The target is a HAD hydrolase (family IA, variant 3) from Anaerostipes.

Target sequence: MEAVIFDMDGVIVDTEPGFYIVANQFLERYGKSITKEYFEQFFGGASEYMWKTTTQMLGLDVPVEECLKGTHEIREQRIREEGYEPIEGTLDLIRELHSQGIPLAVASSSSKQEIERVMDYFEITHCFQALVSGKDCEHPKPAPDVFLKTARKLCIKPEQCLVIEDSNNGVTAAKSAGMGVIGFRNLEVANQELRPADHVVTSMKDITLELCRSF

Starting minibinder sequence: QSEEEFLRYFARFYELAREEFGDDPEAAFIVGYVFADIVVRHAELQDYWFNSDRGFRAFSDSFKAYAKQNYGIDDEEAFDRLLRRIREYMRSQ

All structures and outcomes described here were computed from models of the binding interface, not measured.

The first variant carried S62→Q in the binder's fourth helix, where the serine hydrogen-bonded to the backbone of target P142. The modelled interface deteriorated, and the starting design was kept. Glutamine packed against target A143, P144 and S176 and hydrogen-bonded to S176, but gave up the bond to P142. A short side chain probably suits this close approach to the target backbone.

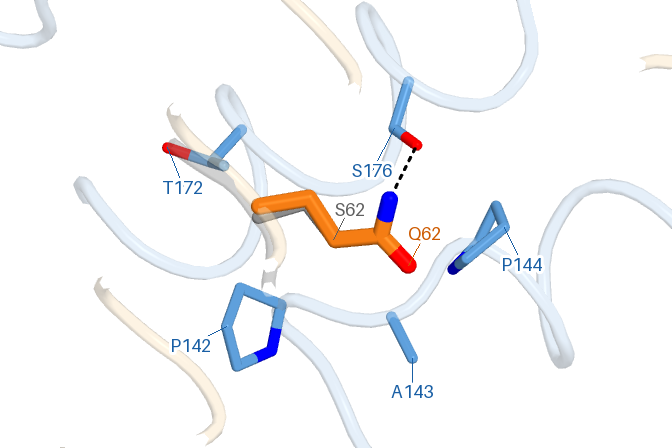
S62→Q near target P142, A143, P144 and S176, with the old side chain in gray, the new one in orange and target residues in blue. Dashes in these pictures mark polar contacts in a single prediction; a bond that most other predictions lack is treated as absent in the text.

R41→K, in the second helix, replaced an arginine that lay against target E138. The edit was computed to be unfavorable and was dropped. Lysine formed a salt bridge with E138, but binder Y66 lost its hydrogen bond to target H139. An exposed charge pair may gain little, since water already solvates both partners well.

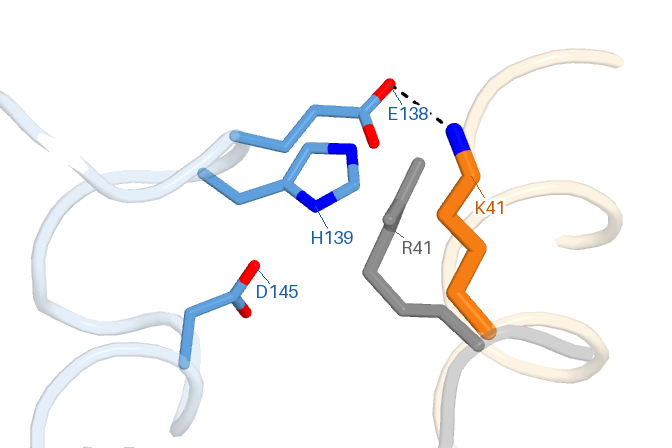
R41→K beside target E138, H139 and D145.

F63→M changed a fourth-helix residue that made no steady contact with the target. The modelled interface improved greatly, and this variant became the best design so far. Methionine made no steady contact either, but binder W49 now packed on target P144. The effect was presumably indirect: a flexible side chain in place of a rigid ring may have let the binder's helices settle differently.

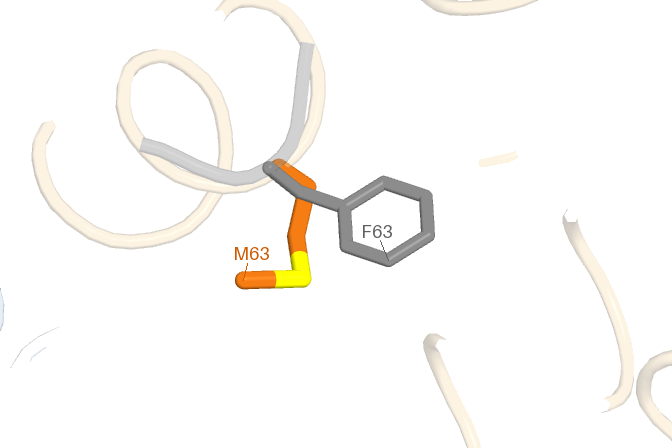
F63→M, with no target residue close enough to be drawn.

With M63 in place, S62→Y altered the serine that bonded to the backbone of target P142. This was computed to be strongly unfavorable, and serine stayed. Tyrosine spread over target P142, A143, P144 and S176 without that bond, while binder D37 and I38 lost their contacts with target H139 and binder R41 moved onto it. As with glutamine, a larger residue touched more of the target and fared worse, here perhaps by shifting the binder.

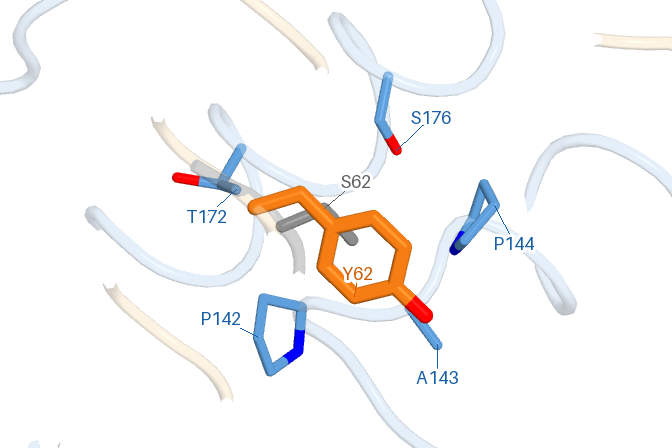
S62→Y with target P142, A143, P144, T172 and S176.

In the third helix, W49→S replaced the tryptophan that rested on target P144 and hydrogen-bonded to the backbone of target S176. The modelled interface deteriorated sharply, so the edit was discarded. Serine made no steady contact, and new interactions elsewhere, including a salt bridge from binder R41 to target E138, did not compensate. Tryptophan likely suits this spot because it offers both a broad face for the proline and an NH for the backbone.

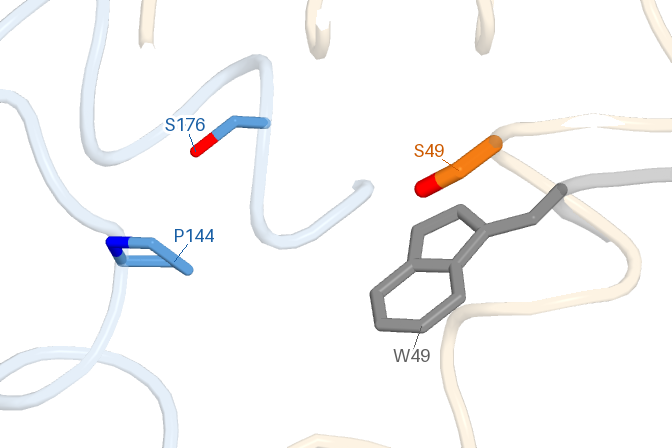
W49→S near target P144 and S176.

Y48→F took the hydroxyl off a neighboring tyrosine, which packed on target G178 and hydrogen-bonded to the backbone of target K175. The edit was computed to be about neutral and was not adopted. Phenylalanine kept the contact with G178 without the bond, suggesting that the hydroxyl contributed little.

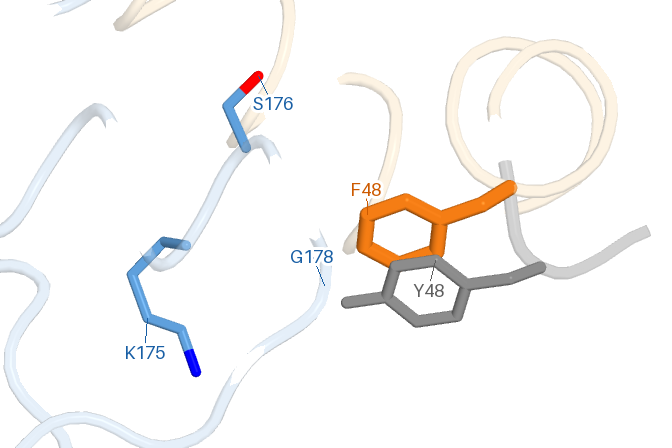
Y48→F beside target K175, S176 and G178.

G22→P fell in a binder loop, at a glycine with no steady target contact. The modelled interface was essentially unchanged, and glycine was retained. Proline also stayed clear of the target, so any stiffening of the loop apparently mattered little to the interface.

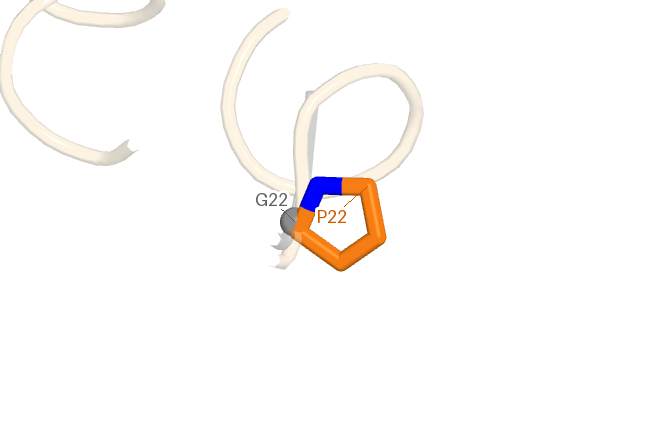
G22→P with the old binder laid onto the new pose and no target residue near enough to show.

Y66→R exchanged a fourth-helix tyrosine that hydrogen-bonded to target H139 and packed against H139, P140, P142 and A143. It was computed to be highly unfavorable and was set aside. The variant could not be placed confidently on the target, so its contacts are unknown. A flexible, charged side chain is plausibly a poor substitute for a flat ring on this proline-rich loop.

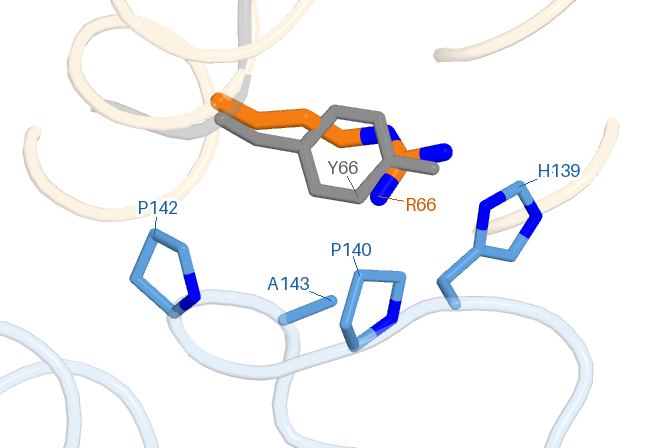
Y66→R laid onto the earlier design's pose, with target H139, P140, P142 and A143.

D61→N removed the charge from a fourth-helix aspartate that only grazed target T172. The modelled interface stayed much the same, and the edit was not kept. Asparagine brushed T172 just as lightly, so this position was probably too peripheral for its charge to count.

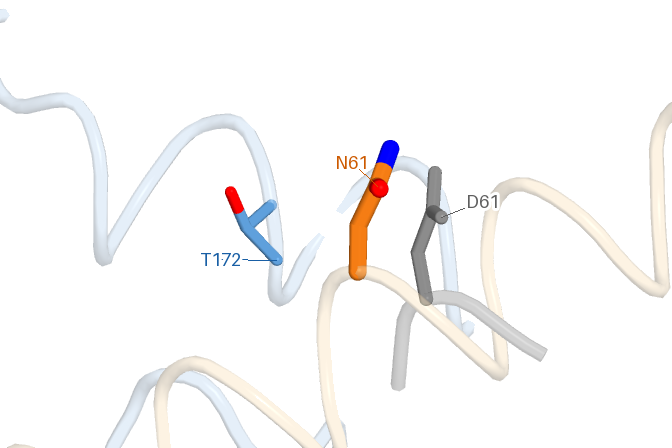
D61→N next to target T172.

I38→A shortened a second-helix isoleucine that packed against target H139. The modelled interface deteriorated markedly, and isoleucine remained. Alanine made no steady contact, and binder W49 lost its packing on target P144, although binder R41 gained a salt bridge to target E138. The branched side chain likely supported the histidine ring and helped seat the rest of the binder.

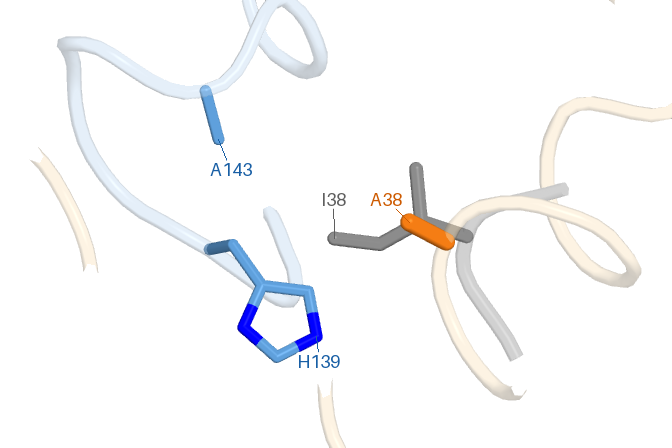
I38→A near target H139 and A143.

L45→D put an acid into the third helix, where leucine had lain against target P144, L148 and A177. The edit was computed to be very unfavorable and was abandoned. No reliable binding pose emerged. The likely cause is that a carboxylate would have to shed water to enter this nonpolar patch, whose side chains offer it no polar partner.

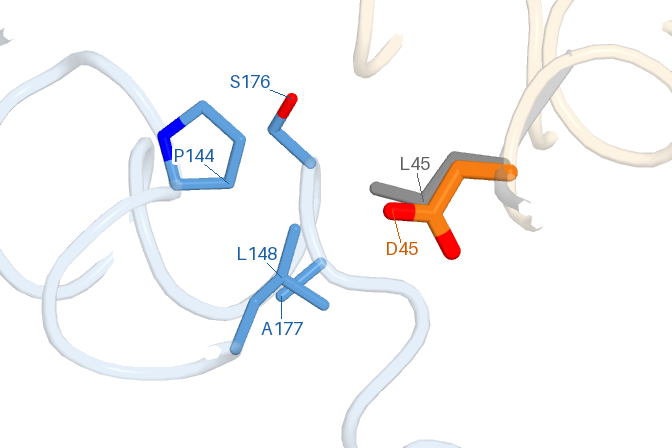
L45→D laid onto the earlier design's pose, with target P144, L148, S176 and A177.

Y66→D returned to the tyrosine that covered the target loop from H139 to A143. The modelled interface deteriorated severely, and tyrosine was kept. Aspartate touched only target P142 and made no hydrogen bond to H139. With both charges faring badly here, the shared problem was probably the loss of the aromatic surface.

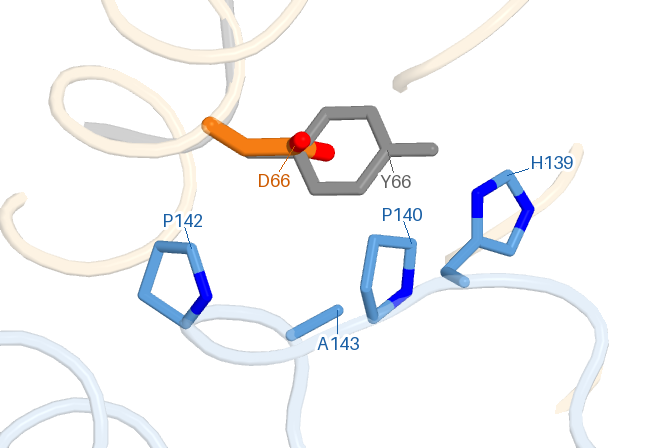
Y66→D with target H139, P140, P142 and A143.

A58→D replaced a fourth-helix alanine that packed on target K175. This was computed to be unfavorable and was not carried forward. Aspartate still lay against the lysine but formed no salt bridge, and binder Y48 lost its bond to the K175 backbone. Since Y48→F had shed that bond harmlessly, the cost more likely came from crowding an unpaired charge against the target.

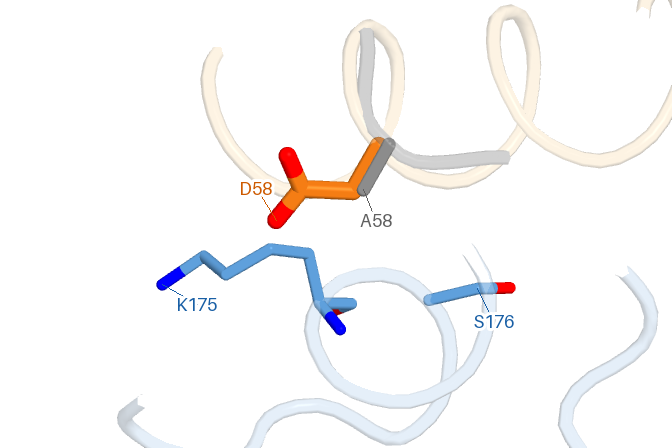
A58→D beside target K175 and S176.

L45→M revisited the leucine on target P144, L148 and A177. The modelled interface improved, and this variant, carrying L45→M/F63→M, became the best design so far. Methionine packed on L148 and A177 but not P144, and binder Y48 lost its hydrogen bond to target K175. These contacts do not explain the gain, though an unbranched, flexible side chain may fit the nonpolar patch more comfortably.

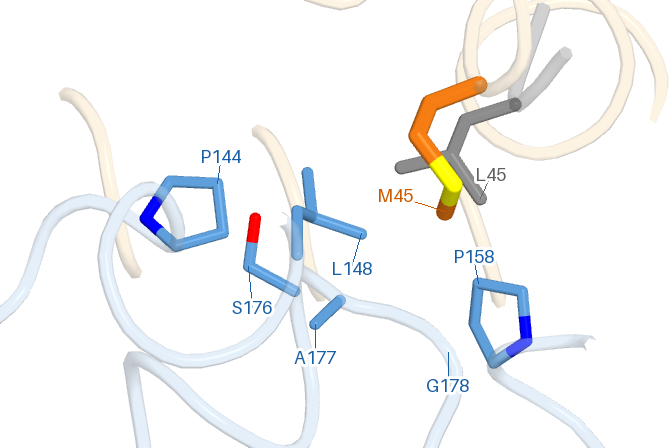
L45→M among target P144, L148, P158, S176, A177 and G178.

On that background, Q69→K altered a fourth-helix glutamine that hydrogen-bonded to target N169. The edit was computed to make little difference, so glutamine stayed. Lysine bonded to the backbone of target K141 instead, and one polar contact seems to have stood in for the other.

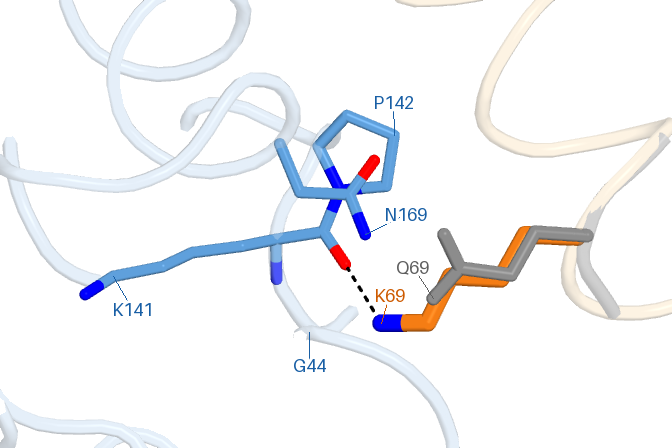
Q69→K with target G44, K141, P142 and N169.

M45→W enlarged the residue resting on target L148 and A177. The modelled interface deteriorated substantially, and methionine was retained. Tryptophan kept both contacts and reached target P158, and binder Y48 regained its bond to target K175, but binder Q69 lost its bond to target N169. Together with the leucine, aspartate and methionine results, this suggests a site that favors a nonpolar residue of moderate size.

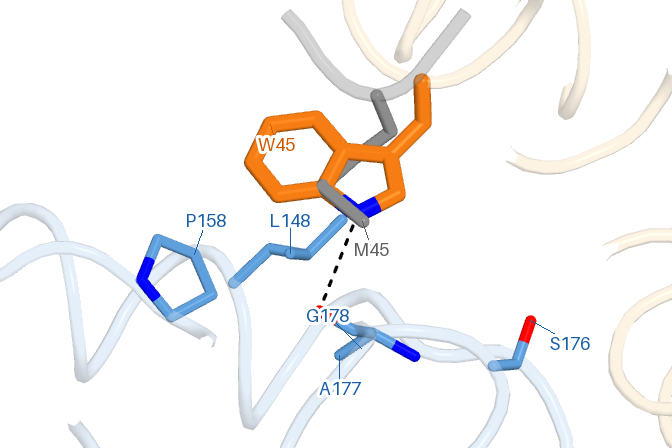
M45→W among target L148, P158, S176, A177 and G178.

V34→Q lengthened a second-helix valine that made only glancing contact with target H139. The computed effect was roughly neutral, and the edit was left out. Glutamine hydrogen-bonded to H139 while binder Y66 lost its own bond to that residue, so the histidine apparently just traded partners.

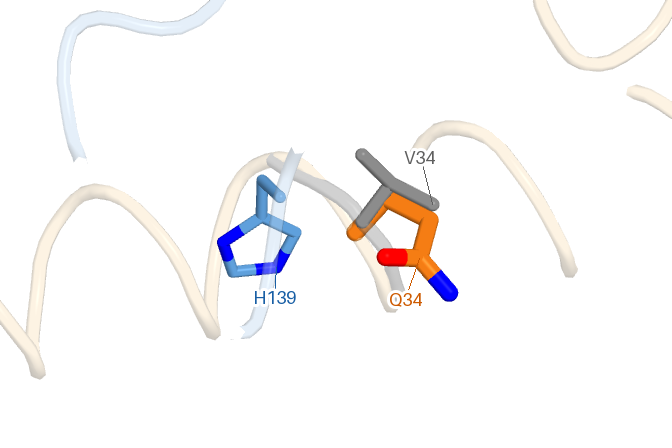
V34→Q next to target H139.

Y48→N replaced the tyrosine that, in the best design so far, simply packed on target G178. It was computed to be strongly unfavorable and was not kept. The model could not settle on a dependable pose. Because phenylalanine had been tolerated, the ring was probably what mattered: glycine has no side chain and leaves bare backbone that a flat aromatic can cover.

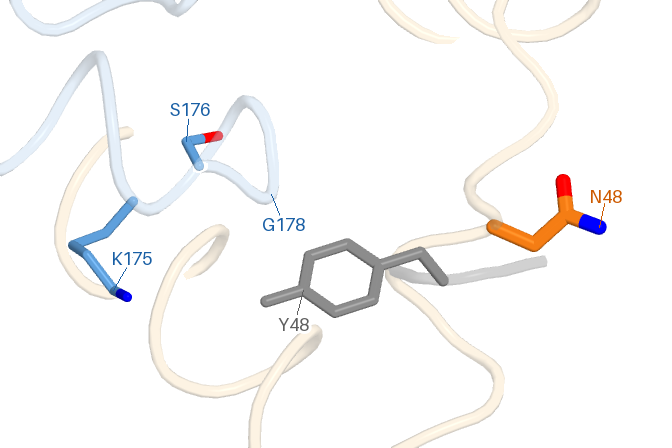
Y48→N laid onto the earlier design's pose, with target K175, S176 and G178.

The best design overall carried L45→M/F63→M. Its interface was confidently predicted and was computed to be far more favorable than that of the starting design.

Final sequence: QSEEEFLRYFARFYELAREEFGDDPEAAFIVGYVFADIVVRHAEMQDYWFNSDRGFRAFSDSMKAYAKQNYGIDDEEAFDRLLRRIREYMRSQ

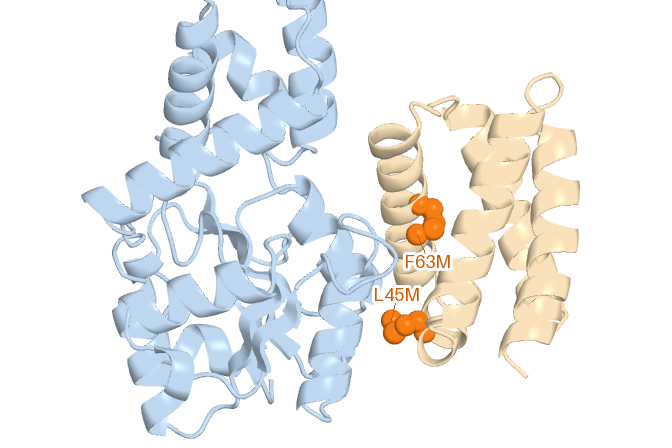
The final complex, with the target in pale blue, the binder in pale orange and the side chains changed from the start as orange spheres.

For this target, the predictions favor aromatic and nonpolar side chains that fit closely. On the target loop from H139 to A143, they favor tyrosine at binder position 66, with isoleucine at 38 against the histidine. On the neighboring surface, they favor tryptophan at 49 for target P144 and the S176 backbone, an aromatic ring at 48 over target G178, and a medium-sized nonpolar residue at 45 on target L148 and A177, with methionine ahead of leucine. Small residues were preferred at binder positions 58 and 62, the serine bonding to the backbone of target P142. Methionine was favored at 63 despite making no steady target contact. Binder H42 and E44 kept their hydrogen bond to target D145 and salt bridge to target R152, respectively, but their importance was not tested.

The predictions argue against charge at binder positions 45, 58 and 66, extra bulk at 45 and 62, small replacements at 38, 48 and 49, and lysine for arginine at 41. The edits tried at 22, 34, 61 and 69 changed little. None of the variants in which the edited residue gained a hydrogen bond or salt bridge improved the modelled interface, so the predictions favor refining the packing over adding polar contacts.